The starting design was a 118-residue nanobody set against a mostly helical face of the death domain of Unc-5, a netrin receptor from Drosophila melanogaster.

Target sequence: LICGALDPPRADERDWRLLAKKLNTDRYIAYFATKASPTEQILNLWECRANSSPGSSSNSVSHTIMALLLTLKEMGRQDVLDIIVETI

Starting nanobody: EVQLVESGGGLVQPGGSLRLSCTASGMIDRIVVMGWYRQAPGNQRELAATISFDGRTKYADSVKGRFTISRDKNTVYLQMNSLKPEDTAVYYCHLGLLLSPFSSRSYWGQGTQVTVSS

Here is the predicted structure of the unmutated complex.
């Protein structure tokens, strides 16, 4: 869902590149660009960071599902949010 | 895991009103969409109304202006006004969750009968 919507490049760069910046993974953009799904790699790394935090692994505000959805909204990608809501 | 408790429903005359409610327990921070689907005998289950995590709503054309969906935390309500015999159906509460960025799950209520009969 999310990968299919963000992997295609956009002229305004509101795609996986902006997601990488918002999730503090932008230093790896050259690596992500080599992958079939850059968004998948970004989200895997983002989840890995949440799971390696001592004592607050999956529930920190910065690494919740709601935080990710709000990030997509901040990116101006309501279209992705609509797809998520409609597909579930 | 997630549990759903549905209430409301019953028999009402045309023009009447009913209010359905559905309360979720468990994983409420992962609920992306809540809503109601309905199924009349011999028909496919169809969307009646949904409300997303950010408050946006969607209604079937057949119920617009008559039904109002709202959410208060983990409870979703469907206010059904100006009921018609064609609204007769079993109404199912639906919860859509994102368990992770890659994984979603649906939960369905047991169904609540709504009968509009003159």
């Amino acid at each position: 869902l999310i990968c299919g919507a963000l992997d295609p490049p956009r002229a305004d760069e509101r795609d996986w590149r902006l997601l990488a910046k918002k999730l503090n993974t932008d230093r790896y953009i050259a690596y992500f660009a080599t992958k079939a799904s850059p968004t998948e790699q970004i989200l895997n790394l983002w989840e890995c960071r949440a799971n390696s935090s001592p004592g607050s692994s999956s529930n920190s505000v910065s690494h919740t599902i709601m935080a990710l959805l709000l990030t997509l909204k901040e990116m101006g990608r309501q279209d992705v949010l609509d797809i998520i809501v409609e597909t579930i | 895991e997630v549990q759903l408790v549905e209430s409301g429903g019953g028999l009402v005359q045309p023009g009447g009103s009913l209010r359905l409610s559905c309360t979720a327990s468990g994983m409420i921070d992962r609920i992306v969409v809540m809503g109601w689907y309905r199924q009349a005998p011999g028909n496919q289950r169809e969307l009646a109304a949904t409300i997303s995590f950010d408050g946006r709503t969607k209604y079937a054309d057949s119920v617009k202006g008559r039904f109002t969906i709202s959410r208060d935390k983990n409870t979703v309500y469907l206010q059904m006004n100006s009921l018609k015999p064609e609204d007769t159906a079993v109404y199912y509460c639906h919860l859509g969750l994102l368990l992770s960025p890659f994984s979603s799950r649906s939960y369905w209520g047991q169904g609540t009968q709504v009968t509009v009969s003159s």

All structures and binding effects described here were computed, and none was measured. Residues are numbered sequentially along each chain, not by an antibody scheme.

In CDR1, Val32 and Val33 rested on the target's Leu69, Val85 and Ile88. In CDR2, Ser52 touched target Val85 and Phe53 covered Met66, Leu69 and Leu81, while the binder's Asp54 and Arg56 formed salt bridges with Lys73 and Asp82. CDR3 laid Leu98 on the target's Ile65, Ile84 and Ile88, and Pro101 and Phe102 around Leu43. Each new design changed the best binder so far, called the reference.

According to the structural model, changing phenylalanine 53 to serine, glycine 96 to arginine and phenylalanine 102 to tyrosine greatly decreased binding. No reliable pose emerged to explain why. Serine could hardly have covered the hydrophobic patch under Phe53, but the other changes may also have contributed.

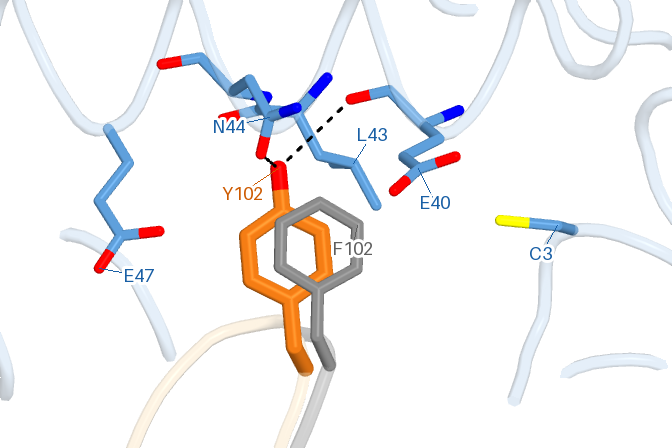
Phenylalanine 102 to tyrosine near target Glu40, Leu43 and Asn44, with the old side chain gray, the new one orange and target residues blue. Here and below, any dashes link polar atoms that lie close in one sampled model; a bond that most other predictions lack is treated as absent in the text.

Leucine 98 to isoleucine, proline 101 to leucine, phenylalanine 102 to tyrosine and serine 104 to tyrosine: predicted binding deteriorated against the reference. Leu101 kept the target's Glu47 but lost Leu43, Trp46 and Leu68, and Tyr102 traded its packing for a hydrogen bond to Asn44. Contacts gained elsewhere apparently did not repay the looser fit.

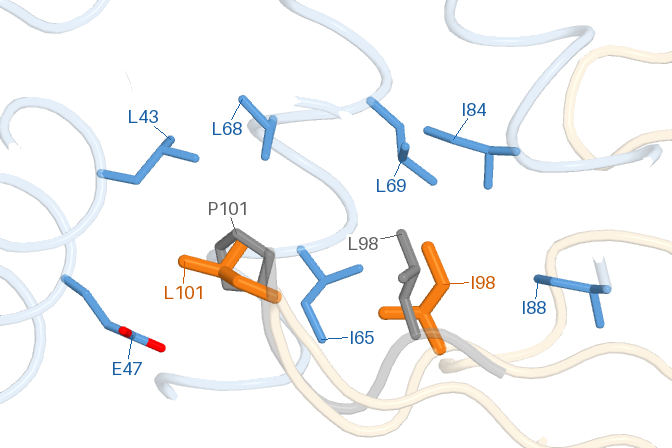
Proline 101 to leucine and leucine 98 to isoleucine, with target Leu43, Glu47, Ile65 and Leu69.

Should the binder carry valine 33 to isoleucine, serine 52 to lysine, phenylalanine 102 to tyrosine and serine 106 to glycine, its affinity was expected to fall. The nanobody adopted a different pose, with positions 33 and 52 off the target's Val85 and Tyr102 only grazing Ile88. Larger side chains may not have fitted against Val85 in the original orientation.

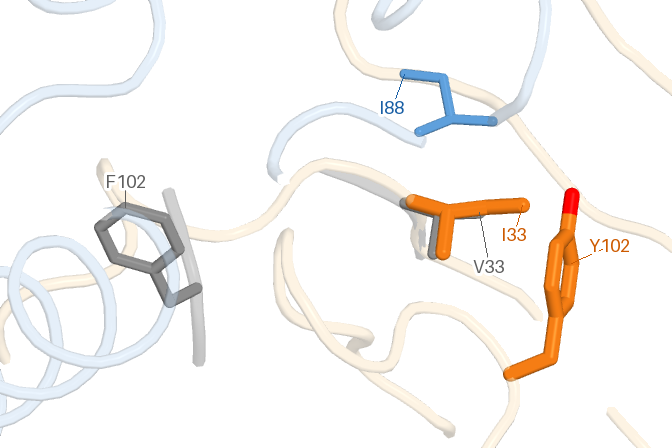
Phenylalanine 102 to tyrosine and valine 33 to isoleucine with target Ile88, the old binder overlaid on the new pose.

In the model, phenylalanine 53 to leucine, arginine 56 to serine and leucine 97 to lysine sharply decreased binding. The complex was too uncertain to read. The changes removed both the ring over the target's Leu69 and the charge paired with Asp82, and their effects could not be separated.

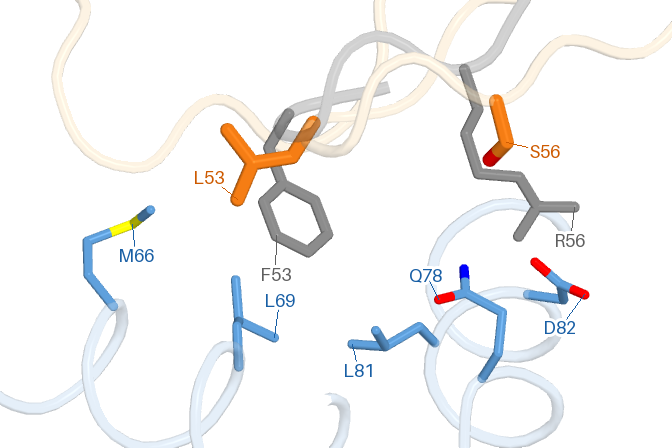
Phenylalanine 53 to leucine and arginine 56 to serine, with target Met66, Leu69, Leu81 and Asp82.

Isoleucine 31 to glutamine, proline 101 to tyrosine, serine 104 to isoleucine and serine 106 to arginine: computed binding dropped below the reference. Tyr101 kept proline's partners and added the target's Ile65 and a hydrogen bond to the His63 backbone, while Arg106 bonded to the Thr87 backbone. However, the binder's Leu98 lost Ile84 and Ile88, so the gains may have come at the expense of the loop's seating.

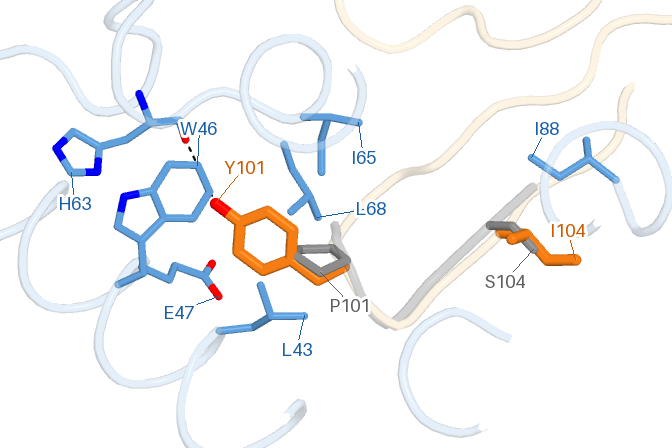
Proline 101 to tyrosine and serine 104 to isoleucine, with target Leu43, His63, Ile65 and Ile88.

With arginine 30 to phenylalanine, phenylalanine 53 to tryptophan and leucine 98 to methionine, affinity was expected to rise. Arg30 had only skimmed the target's Ile65 and Met66, whereas Phe30 lay against both, along with Ser62 and Leu69. Trp53 kept the old ring's partners and reached Leu70. Fuller coverage of this hydrophobic patch probably outweighed Met98 retaining only Ile65 and Pro101 losing Leu43 and Trp46. This design became the reference.

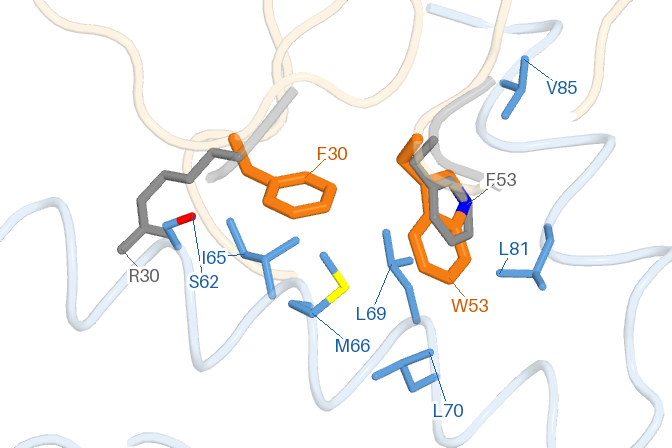
Phenylalanine 53 to tryptophan and arginine 30 to phenylalanine, with target Ile65, Met66, Leu69, Leu70 and Leu81.

The model indicated that aspartate 29 to asparagine, valine 33 to phenylalanine and phenylalanine 102 to isoleucine decreased binding. Phe102 had spanned the target's Cys3, Glu40, Leu43 and Asn44, but the shorter isoleucine reached only Leu43. Asn29 lost a backbone hydrogen bond to target Ser62. Phe33 gained Ile88 but seemed to crowd the binder's Val32 and Ser52 off Val85.

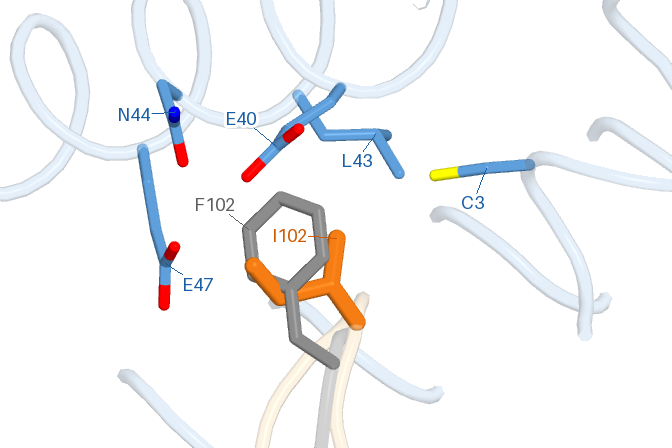
Phenylalanine 102 to isoleucine, with target Cys3, Glu40, Leu43 and Asn44.

Leucine 97 to isoleucine, serine 100 to phenylalanine and arginine 105 to phenylalanine: predicted binding weakened relative to the reference. Positions 97 and 105 stayed peripheral, while Phe100 settled on the target's Glu47 and Val61. Its bulk may have shifted the loop, since Pro101 lost target Leu68 to Phe102, which left Cys3 and Glu40.

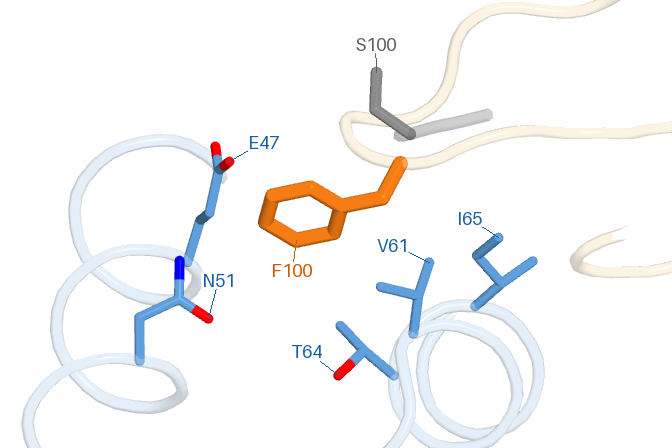
Serine 100 to phenylalanine, with target Glu47, Val61 and Ile65.

Given glycine 96 to serine, proline 101 to arginine and serine 104 to lysine, the binder's affinity was expected to fall. Arg101 made a salt bridge with the target's Glu47 and hydrogen bonds to Leu43 and Asn44, but left Leu68. Lys104 swapped Ile88 for the target's backbone at Ile84 and Glu86, and Val32 lost Val85 and Ile88. Polar bonds, which must compete with water, seemed a poor exchange for hydrophobic contact.

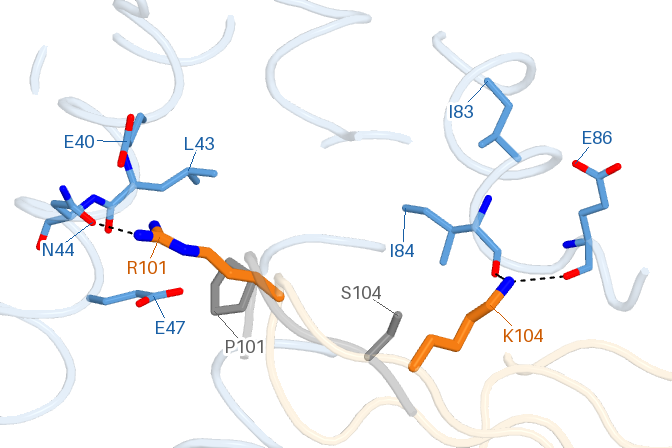
Proline 101 to arginine and serine 104 to lysine, with target Asn44, Glu47, Ile84 and Glu86.

By the model's account, phenylalanine 30 to aspartate, aspartate 54 to glycine, leucine 97 to asparagine and phenylalanine 102 to valine greatly decreased binding. No dependable pose remained. Likely costs included a charge where a ring had covered the target's Ile65 and Met66, and a much smaller side chain facing Leu43.

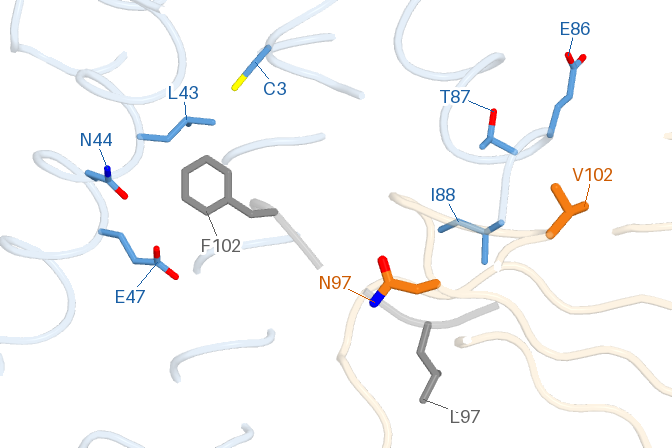
Phenylalanine 102 to valine and leucine 97 to asparagine, overlaid on the earlier pose, with target Leu43, Asn44 and Ile88.

Aspartate 29 to glutamate, serine 52 to phenylalanine, glycine 96 to leucine and arginine 105 to lysine: modelled binding fell short of the reference. Glu29 preserved the backbone bond to the target's Ser62. Phe52 added Leu81 to its contact with Val85, but Trp53 lost Leu81, suggesting that the neighbouring rings competed for space. The binder's Val32 also moved from Val85 and Ile88 to Leu81.

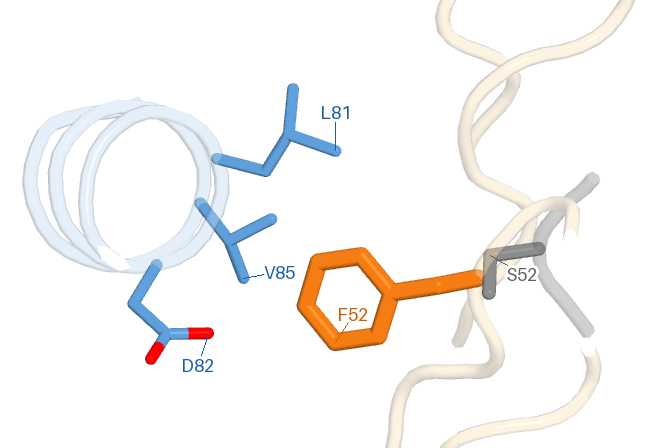
Serine 52 to phenylalanine, with target Leu81, Asp82 and Val85.

Should the binder carry phenylalanine 30 to methionine, tryptophan 53 to tyrosine and phenylalanine 102 to tyrosine, its affinity was predicted to drop. Met30 no longer reached the target's Ser62 or Leu69, Tyr53 missed Leu70 and Leu81, and Asp54's salt bridge to Lys73 disappeared. Tyr102 made hydrogen bonds to target Glu40 and Asn44, evidently too little to offset the thinner coverage.

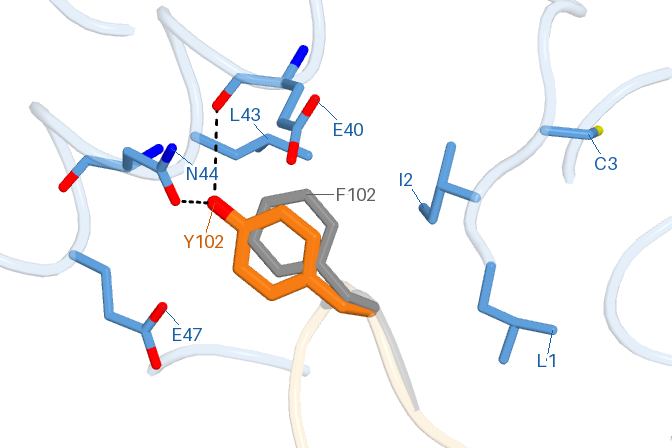
Phenylalanine 102 to tyrosine, with target Cys3, Glu40, Leu43 and Asn44.

According to the model, aspartate 29 to glutamate, aspartate 54 to glutamine, leucine 99 to isoleucine and serine 100 to asparagine increased binding. The longer Glu29 kept its backbone bond to the target's Ser62 and also leaned on Val61. Gln54 replaced the Lys73 salt bridge with a hydrogen bond to target Gln78. Ile99 and Asn100 stayed marginal, while Met98 gained Leu69 and Trp53 lost Met66. No single change could claim the credit, and all were carried into the new reference.

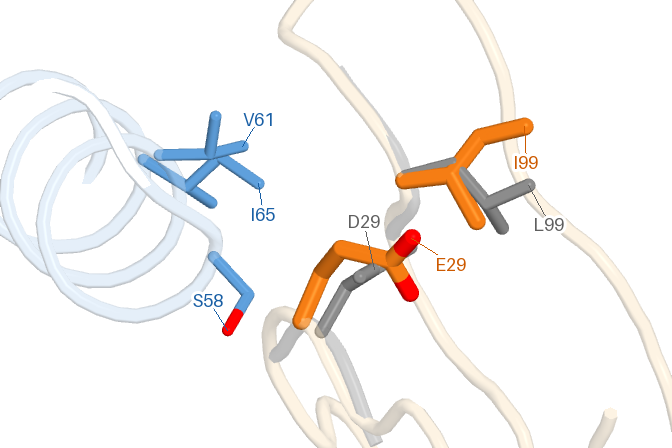
Aspartate 29 to glutamate and leucine 99 to isoleucine, with target Ser58, Val61 and Ile65.

Phenylalanine 30 to methionine, valine 32 to phenylalanine and proline 101 to histidine: predicted binding deteriorated sharply against the reference. The model found no convincing pose. A ring at 32 may have been too large beside the target's Val85 and Ile88, and replacing proline may have loosened the loop at Glu47 and Leu68.

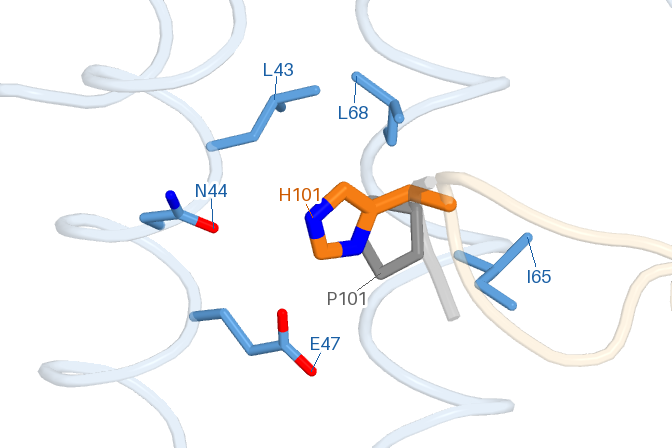
Proline 101 to histidine, with target Leu43, Glu47 and Leu68.

With arginine 56 to threonine, glycine 96 to aspartate and phenylalanine 102 to leucine, affinity was expected to fall steeply. Again there was no trustworthy pose. The design gave up the salt bridge to the target's Asp82 and the ring on Leu43, and put a charge where glycine had sat near the hydrophobic Ile88.

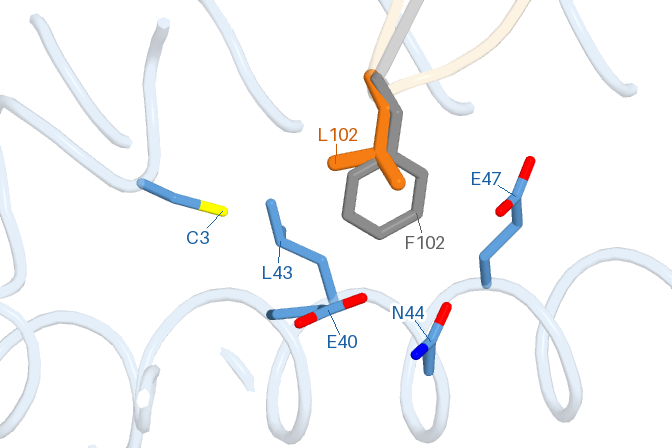
Phenylalanine 102 to leucine, overlaid on the earlier pose, with target Cys3, Glu40, Leu43 and Asn44.

In the structural model, valine 32 to leucine, arginine 56 to histidine and leucine 97 to valine increased binding. Leu32 moved from the target's Val85 and Ile88 onto Ile84, which Met98 now reached too. Val97 stayed peripheral, and His56 only brushed target Gln78 and Asp82, so the salt bridge was dispensable here. Closer packing around Ile84 may explain the gain. This design became the reference.

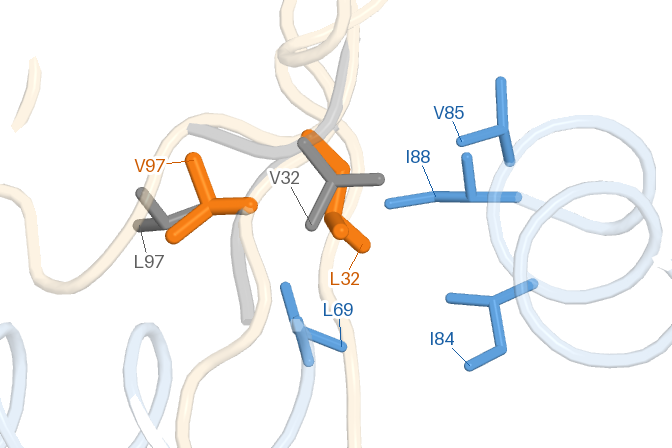
Valine 32 to leucine and leucine 97 to valine, with target Ile84, Val85 and Ile88.

Tryptophan 53 to isoleucine, serine 104 to phenylalanine and serine 106 to leucine: computed binding fell far below the reference. Tryptophan had covered the target's Met66, Leu69, Leu70 and Leu81, while isoleucine merely grazed Leu69 and Leu81. The binder's Glu29 and Leu32 also lost their partners. Phe104 and Leu106 added packing around target Ile88, which apparently could not replace the large ring.

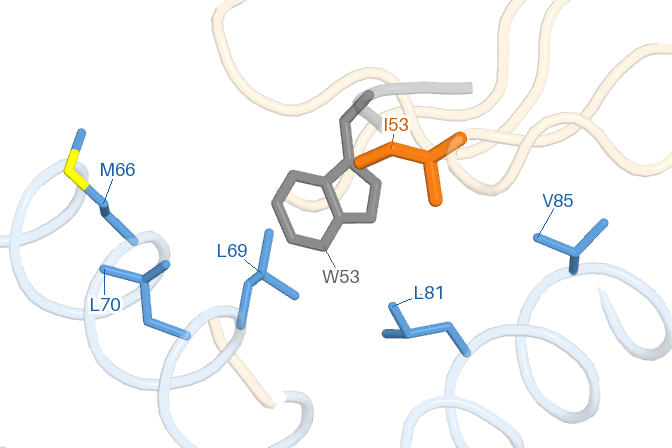
Tryptophan 53 to isoleucine, with target Met66, Leu69, Leu70 and Leu81.

Should the binder carry glutamate 29 to leucine, leucine 32 to aspartate and lysine 58 to methionine, its affinity was expected to drop greatly. No credible pose was available. The binder's Lys58 had made no lasting contact, so likelier causes were a charge facing the target's Ile84 or disruption at Val61 and Ser62.

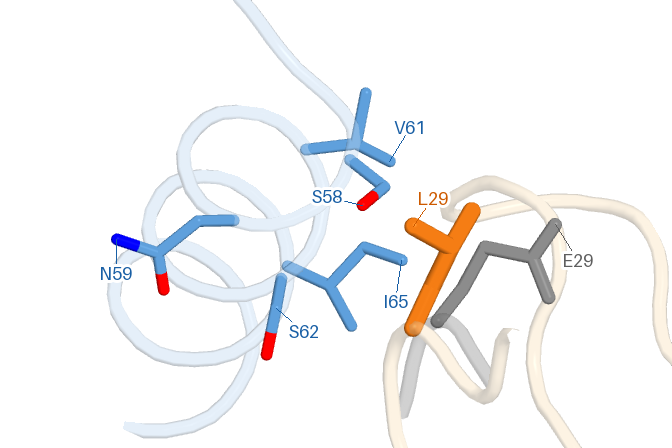
Glutamate 29 to leucine, overlaid on the earlier pose, with target Ser58, Val61 and Ser62.

According to the model, glycine 96 to tyrosine, proline 101 to alanine and phenylalanine 102 to methionine greatly decreased binding. Ala101 gained the target's Leu43 and a backbone hydrogen bond to Glu47 but lost Leu68, and Met102 left Leu43 and Asn44. Tyr96 reached target Thr87, perhaps acting as a wedge, since Ser52, Met98 and Ser104 came off Val85, Ile84 and Ile88.

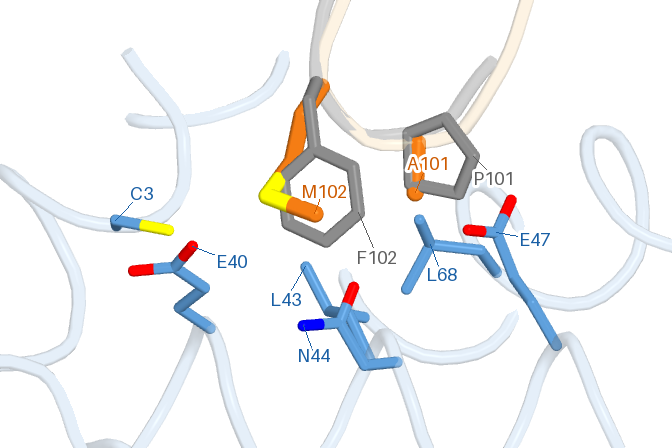
Phenylalanine 102 to methionine and proline 101 to alanine, with target Glu40, Leu43, Glu47 and Leu68.

The best design overall was therefore the reference that introduced Leu32, His56 and Val97, having inherited Glu29, Phe30, Trp53, Gln54, Met98, Ile99 and Asn100. It was predicted to bind far better than the start, with a confidently modelled interface.

Final nanobody: EVQLVESGGGLVQPGGSLRLSCTASGMIEFILVMGWYRQAPGNQRELAATISWQGHTKYADSVKGRFTISRDKNTVYLQMNSLKPEDTAVYYCHLGVMINPFSSRSYWGQGTQVTVSS

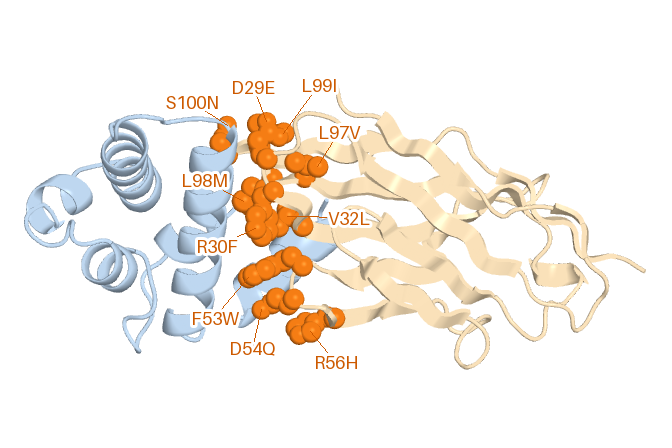
The whole final complex, with the target pale blue, the binder pale orange and side chains that differ from the start as orange spheres.

Because changes always came in groups, the lessons for single positions remained inferences. Above all, the predictions favored broad hydrophobic coverage of the target's Ile65, Met66, Leu69, Leu70 and Leu81, supplied by phenylalanine at binder position 30 and tryptophan at 53. Beside these, they favored aliphatic side chains, with Leu32 and Met98 on the target's Ile84 and the compact Val33 and Ser52 on Val85. In CDR3, they favored Pro101 against target Glu47 and Leu68, Phe102 across Cys3, Glu40, Leu43 and Asn44, and the small Gly96 and Ser104 near Ile88. Every design replacing one of those CDR3 residues fared worse.

At the rim, the predictions favored Glu29 by the target's Val61 and Ser62 and Gln54 by Gln78, and needed neither original salt bridge. They disfavored smaller side chains at binder positions 30, 53 and 102, charges facing hydrophobic patches, and extra bulk or hydrogen bonds gained at the cost of existing packing.